# A nanobody against a BadM/Rrf2 family regulator

The starting design is a 112-residue nanobody, modelled against the strands and neighbouring loops of a BadM/Rrf2 family transcriptional regulator from Desulfurellales.

Target: MKKSPFDKISSPMYDLPMKFPTKVRYSLRLLIEIKNSNKPITLREVSEKTHISENYLKQLAAKLEKEKVIKGKKGPNGGYTILNPDFTLKELIDIFTGGVKLAPCMDDDYRCELMDICKARDIWSQLNKDIDKLFLSVKLKDF

Starting design: EVQLVESGGGLVQAGGSLRLSCVASGIISEDELLAWYRQPPGNERDWVATIIEDDKVYADSVKGRFTVSRDNAKNTLYLQMNSLEPEDTATYYCWDQENQIWGQGTLVTVSS

The two are predicted to dock like this:
Amino acid sequence: MKKSPFDKISSPMYDLPMKFPTKVRYSLRLLIEIKNSNKPITLREVSEKTHISENYLKQLAAKLEKEKVIKGKKGPNGGYTILNPDFTLKELIDIFTGGVKLAPCMDDDYRCELMDICKARDIWSQLNKDIDKLFLSVKLKDF
Amino acid sequence: EVQLVESGGGLVQAGGSLRLSCVASGIISEDELLAWYRQPPGNERDWVATIIEDDKVYADSVKGRFTVSRDNAKNTLYLQMNSLEPEDTATYYCWDQENQIWGQGTLVTVSS
């Protein structure tokens, strides 16, 4: 029996956020192309390889250059190169989000009546720390 | 073909200073990315510092202690290492991104 349109729209599994925001995912692809190039690579060249618009890549590159992850070279042999090969996936996520928060109680301004005795909060806090540690272990040089 | 030769390594006591040099056999332009790496005994090669134009970037473990610089008239890359610690013991390499070449390395040993 075919799934109804209602099943596709209202299923809790389909409503869960299963992927990072586009800025994080596309910045990862941008950095991979820059890292794998033996010479400076232009954003036009990255656009051709990734099918991400050059204008969107310019916004991402500007942020990453401000953070001193990459450097743009001018001129006919110009393009981008990696400044900081130790840059981490944790840092990439932080730049474009507020970090990974597994539950509302991981936010500093969240209030819950059970905060002081909540065992679930302890579980989420430990998992959040473990996930952050995992993302810290993934460095740009290893992409 | 450009060749890179590191020098200035040696034995130094903890807290001491050392200046490494990396001399290139060809012209190095200011817009070339140059870097220092180090390989501790029995370990992987680790990034230390990068210089391109007026930008300098350092690994967290050396920030505030090490300074990268270059003299384009002499085709030389420098690494000034201050407040050395035993953990800084490694073979230090310079790297030229445009030519994709490494030097042969210079050994730095920091004794406690």
């Amino acid at each position: 029996m075919k799934k109804s349109p209602f099943d596709k729209i209202s299923s809790p599994m389909y409503d869960l956020p299963m992927k990072f925001p586009t800025k994080v995912r596309y910045s990862l692809r941008l950095l991979i192309e820059i890292k794998n190039s033996n010479k400076p690579i232009t954003l036009r060249e990255v656009s051709e390889k990734t099918h991400i618009s050059e204008n969107y890549l310019k916004q991402l590159a500007a942020k990453l250059e401000k953070e001193k992850v990459i450097k743009g070279k001018k001129g006919p042999n110009g393009g981008y190169t990696i400044l900081n090969p130790d840059f981490t996936l944790k840092e990439l996520i932080d730049i474009f989000t507020g970090g990974v928060k597994l539950a509302p109680c991981m936010d500093d301004d969240y209030r819950c009546e059970l905060m002081d005795i909540c065992k679930a909060r302890d579980i989420w806090s430990q998992l959040n720390k473990d996930i952050d540690k995992l993302f810290l272990s993934v460095k740009l040089k290893d992409f | 073909e450009v060749q890179l030769v590191e020098s200035g390594g040696g034995l130094v006591q903890a807290g001491g200073s050392l200046r490494l040099s990396c001399v290139a056999s060809g012209i190095i332009s200011e817009d070339e990315l140059l870097a220092w790496y180090r390989q501790p005994p029995g370990n992987e090669r680790d990034w230390v510092a990068t210089i391109i134009e007026d930008d300098k970037v350092y690994a967290d473990s050396v920030k505030g202690r090490f300074t990268v610089s270059r003299d384009n008239a002499k085709n030389t890359l420098y690494l000034q290492m201050n407040s050395l610690e035993p953990e800084d013991t490694a073979t230090y390499y310079c790297w030229d991104q445009e030519n994709q070449i490494w030097g042969q390395g210079t050994l730095v040993t920091v004794s406690s």

Numbering is sequential along each chain and follows no antibody scheme. All structures and effects on binding here are computational predictions, not measurements.

In the binder's CDR2, T50 rests on target L83 and hydrogen-bonds to its backbone, V57 lies against target K68 and L83, and I52, E53 and D55 surround target K71. Framework W47 covers target N84, P85 and D86. In CDR1, D31 meets target K73 and L33 meets target T81, while Q100 in CDR3 reaches target N38.

Each variant edits the incumbent, the best binder design so far.

## CDR2 and CDR3

What do T50Y and I52L do to the starting design?

Prediction: They are expected to hurt binding. The variant cannot be placed reliably, so its contacts are unknown. Tyrosine may be too large to reproduce threonine's bond to the target L83 backbone, but leucine also reshapes the side chain beside target K71.

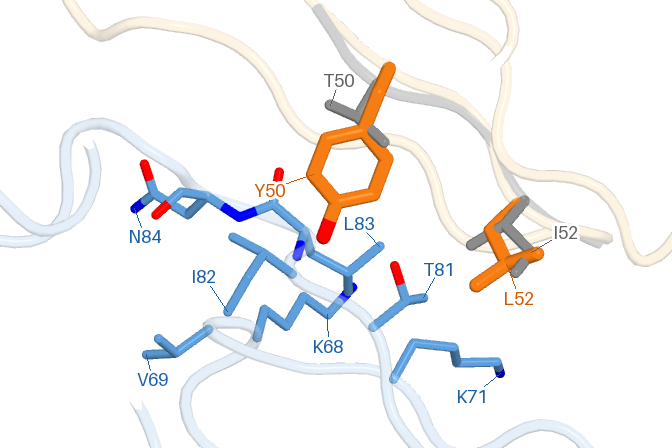
T50Y and I52L are overlaid on the earlier pose near target K71 and L83, with old side chains gray, new ones orange and target residues blue. The close-ups each come from a single predicted structure, whose polar contacts are dashed; the discussion ignores those that don't recur across predictions.

How does a variant with E53Q and Q97F fare?

Prediction: It is predicted to bind better and becomes the incumbent. Q97 only grazes target N38 and T81, whereas F97 lies against N38, K39, P40 and T81. Binder position 53 trades its salt bridge with target K71 for a hydrogen bond. The ring's broader packing plausibly supplies the gain, though neither edit is tested alone.

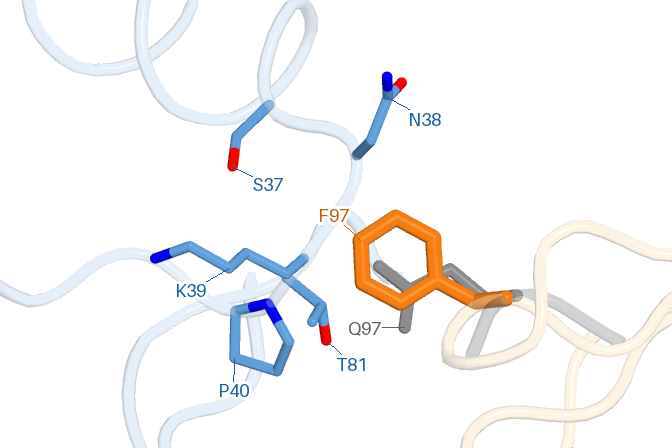
Q97F is shown with target N38, K39, P40 and T81.

What happens when T50Y is paired with F97M?

Prediction: The pair is predicted to weaken binding greatly and is dropped. No dependable pose emerges. Both the threonine's bond to target L83 and the ring's packing around target P40 are at stake, so the blame cannot be divided.

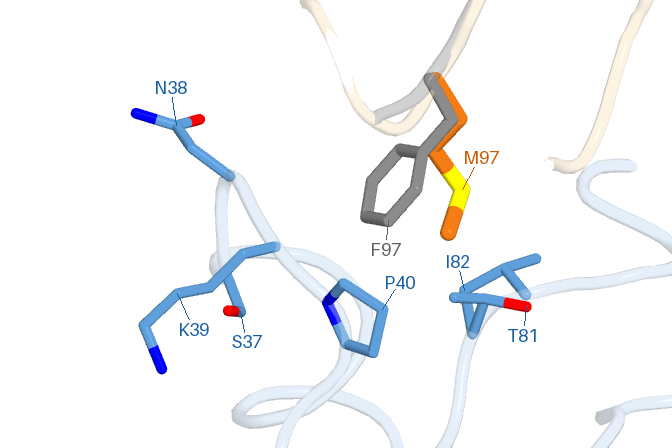
F97M is overlaid on the earlier pose near target N38, P40 and T81.

## The flanks of the interface

What is the effect of D31Q with V57M?

Prediction: This variant is predicted to bind far more weakly, and the incumbent stays. Its placement is uncertain. D31 bonds to target K73 through backbone, which glutamine could in principle preserve, while a long methionine may fit poorly where compact V57 meets target K68 and L83.

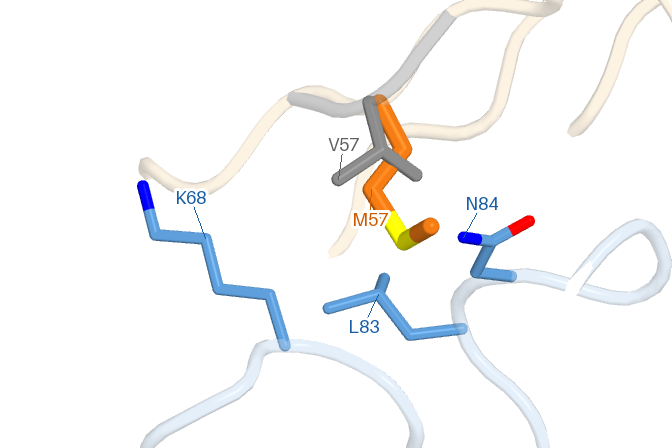
V57M is superimposed on the earlier pose beside target K68, L83 and N84.

How do E32D and F97D affect binding?

Prediction: They are expected to hurt badly and are discarded. E32 has no steady target partner, whereas F97 covers the patch around target P40. A small, charged aspartate probably covers it poorly, though there is no trustworthy pose to confirm this.

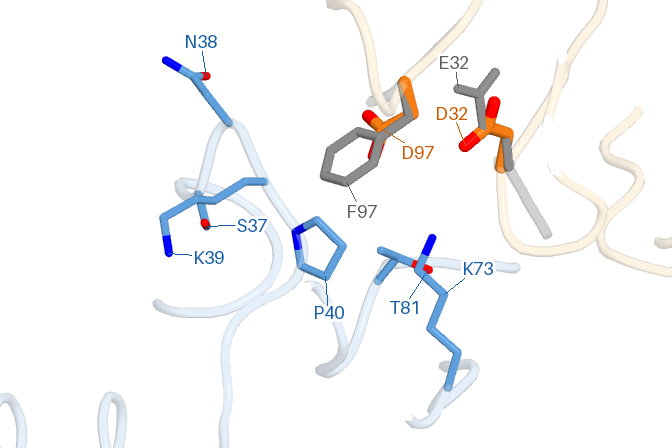
F97D and E32D are overlaid on the earlier pose with target N38, P40, K73 and T81.

What about D54E with F97K?

Prediction: These edits are predicted to improve binding, and both carry forward. In place of the ring's packing, K97 hydrogen-bonds to the backbone of target S37 and N38, suggesting that this loop also accepts a long donor side chain. Binder L33 gains packing on target T81, while binder Q100 loses its packing on target N38. Neither acid at binder position 54 makes a steady contact.

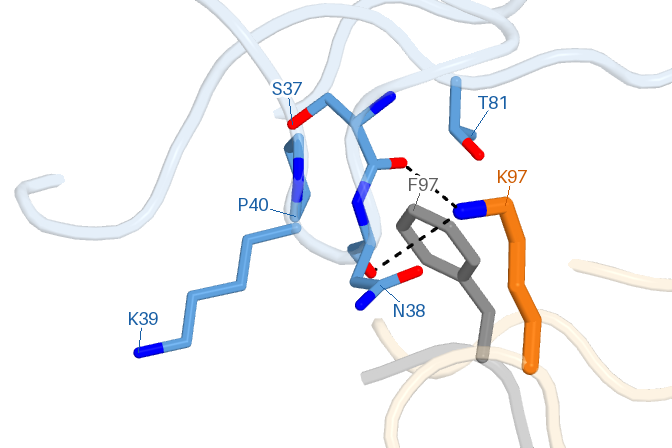
F97K is shown with target S37, N38, K39 and P40.

How does the incumbent respond to D55F and A59F?

Prediction: The edits are predicted to impair binding severely and are not kept. The model finds no convincing arrangement. Phenylalanine cannot replace the salt bridge from D55 to target K71, and a second ring may crowd the spot where A59 skims target D86.

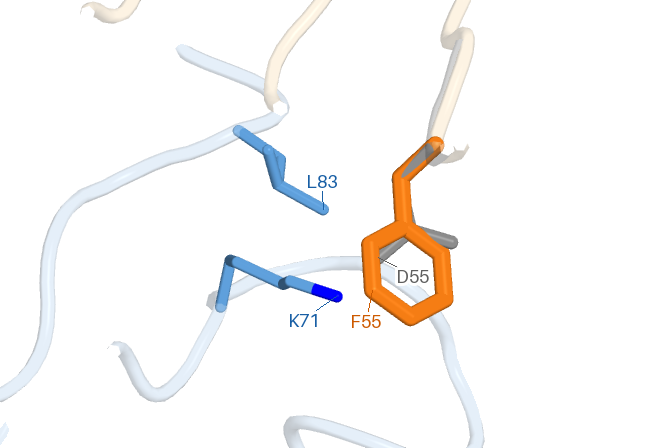
D55F is superimposed on the earlier pose near target K71 and L83.

## Around target T81 and L83

What follows from L33T and Q100S?

Prediction: The variant is predicted to bind worse, so the incumbent stands. T33 hydrogen-bonds to target T81 where leucine packs against it, and S100 loses glutamine's faint contact with target N38. The new bond may not repay the lost nonpolar contact.

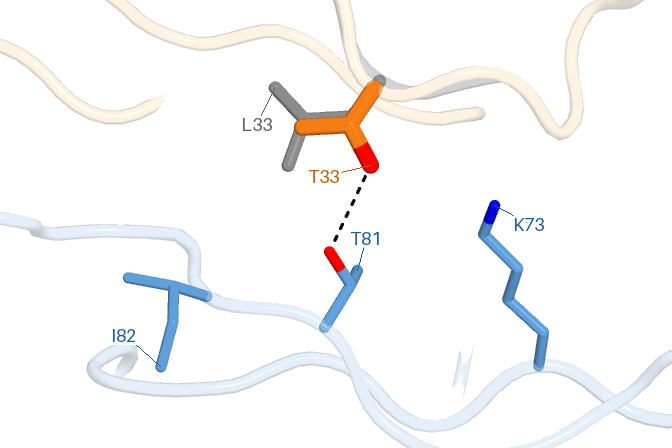
L33T is shown with target K73, T81 and I82.

How does L33M fare alongside T50Y?

Prediction: The combination is predicted to bind much worse and is set aside. It alters the contacts with target T81 and L83 and yields no reliable pose. Every variant containing T50Y has lost, which casts suspicion on tyrosine without isolating it.

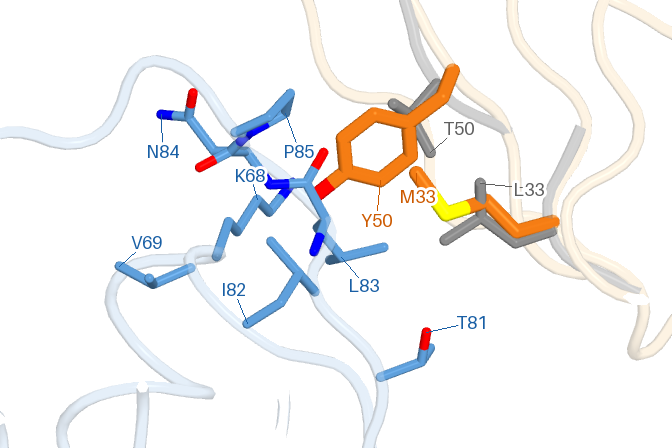
T50Y and L33M are overlaid on the earlier pose near target T81, I82 and L83.

What do I52F and K56E change?

Prediction: They are predicted to strengthen binding and join the incumbent. I52 touches target K71 and K73, and F52 extends that reach to T81 and L83. A ring plausibly suits this surface of lysine stems and nonpolar groups. Binder D55 shifts its packing from target K71 to L83, and binder Q53 loses its bond to K71. Binder position 56 has no steady contact before or after, though an acid might complement the lysine-rich site from a distance.

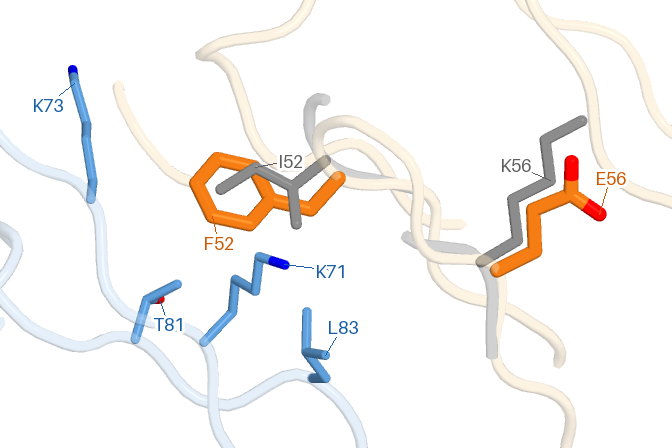
I52F and K56E are shown with target K71, K73, T81 and L83.

What is expected of L33S with A59P?

Prediction: This variant is predicted to bind far more weakly and is dropped. Leucine's packing on target T81 gives way to serine's glancing contact with T81 and I82. Proline, like alanine, only brushes target D86. Binder V57 moves from target K68 to N84, and binder Q100 regains packing on target N38. Lost leucine bulk or proline's backbone constraint could be responsible.

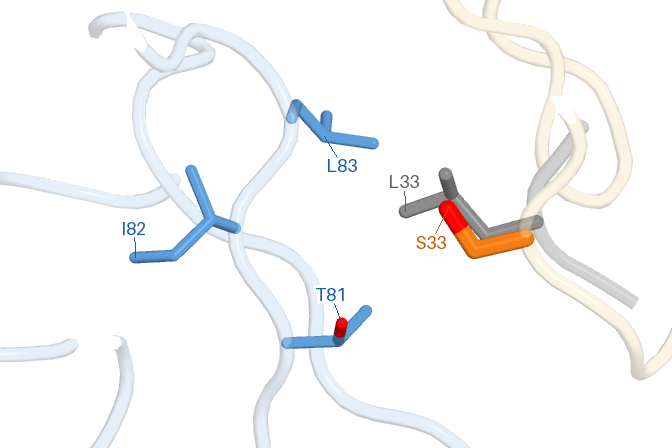
L33S is shown beside target T81, I82 and L83.

## CDR2 against target K71 and L83

How do T50S and F52N compare with the incumbent?

Prediction: They are expected to hurt greatly, and neither is retained. The pose is unresolved. Serine keeps a hydroxyl but lacks threonine's methyl, and asparagine removes the ring, so both may strip packing from target L83.

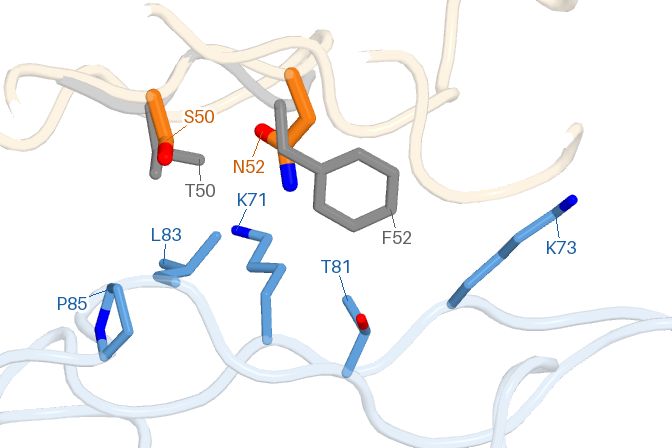
F52N and T50S are overlaid on the earlier pose near target K71, K73 and L83.

What happens with T50N and A59L?

Prediction: The pair is predicted to weaken binding sharply, leaving the incumbent in place. Again the binder cannot be positioned with confidence. Asparagine may lack threonine's geometry for bonding to target L83, while leucine adds bulk near target D86.

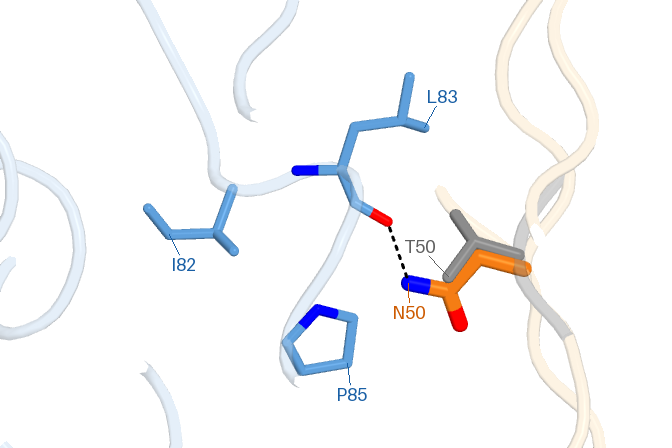
T50N is superimposed on the earlier pose with target I82, L83 and P85.

What is the effect of F52Y and Q53E?

Prediction: The variant is predicted to bind worse and is not adopted. Y52 keeps the ring's contacts with target K71, T81 and L83 but loses K73. E53, like Q53, only skirts the target lysines. Binder D31 gains a salt bridge to target K73 and binder D55 gains packing on target K71, so the contacts do not clearly explain the decline.

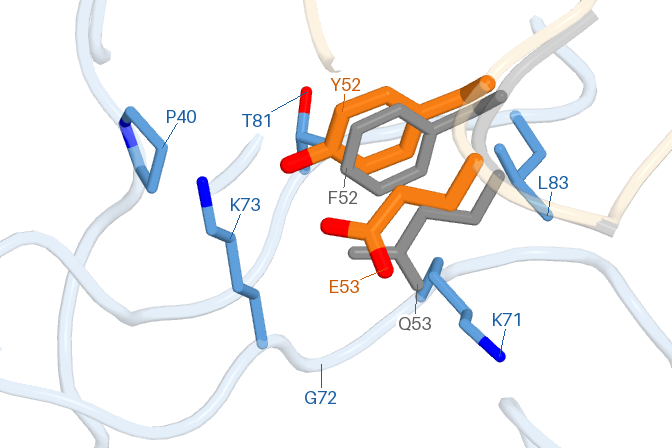
F52Y and Q53E are shown with target K71, G72, K73, T81 and L83.

## Target K73 and the N38 loop

How does a variant with D31K and K97F fare?

Prediction: It is predicted to bind more tightly and becomes the incumbent. F97 exchanges lysine's remaining backbone bond, to target S37, for packing on N38, K39, P40 and T81. Binder position 31 goes from packing on target K73 to a backbone hydrogen bond with it. Binder Q53 gains contact with target K71 and a bond to the G72 backbone, and binder Q100 bonds to the target N38 backbone, although binder F52 leaves target T81. Since swaps between phenylalanine and lysine at 97 win in both directions, the accompanying edits probably matter.

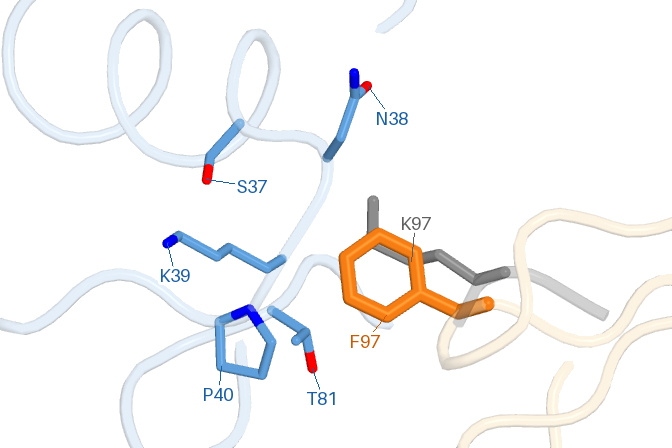
K97F is shown with target S37, N38, K39, P40 and T81.

## The whole interface

The best design overall is: EVQLVESGGGLVQAGGSLRLSCVASGIISEKELLAWYRQPPGNERDWVATIFQEDEVYADSVKGRFTVSRDNAKNTLYLQMNSLEPEDTATYYCWDFENQIWGQGTLVTVSS

It carries D31K, I52F, E53Q, D54E, K56E and Q97F, has a confidently modelled interface, and is predicted to bind far better than the start.

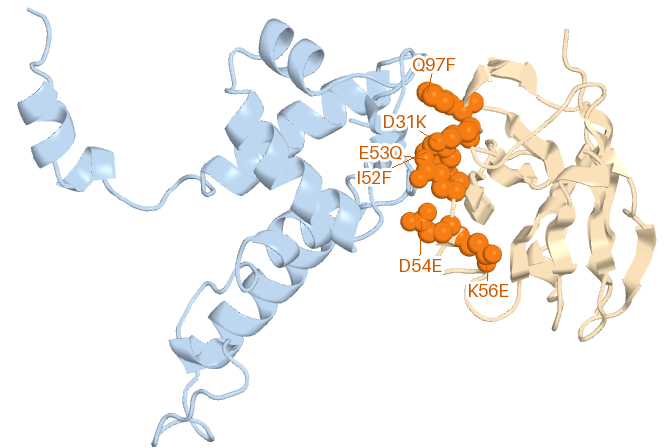
The final complex is shown with the target pale blue, the binder pale orange and side chains that differ from the start as orange spheres.

The predictions favor a packed centre with acids around it. On the binder, that means threonine at 50 for the target L83 backbone, phenylalanine at 52 across target K71, K73 and L83, valine at 57 and leucine at 33. The unedited W47 covers target N84 to D86. Binder E54, D55 and E98 form salt bridges with the target lysines, while K31, Q53 and Q100 add hydrogen bonds involving backbone. Binder position 97 suits either a ring that packs against the target N38 loop or a lysine that bonds to it.

Because the edits come in pairs, the warnings are tentative. The predictions disfavor replacing binder T50, putting small polar residues at 33 or 52, placing aspartate at 97, removing the acid at 55, and adding bulk at 57 or 59.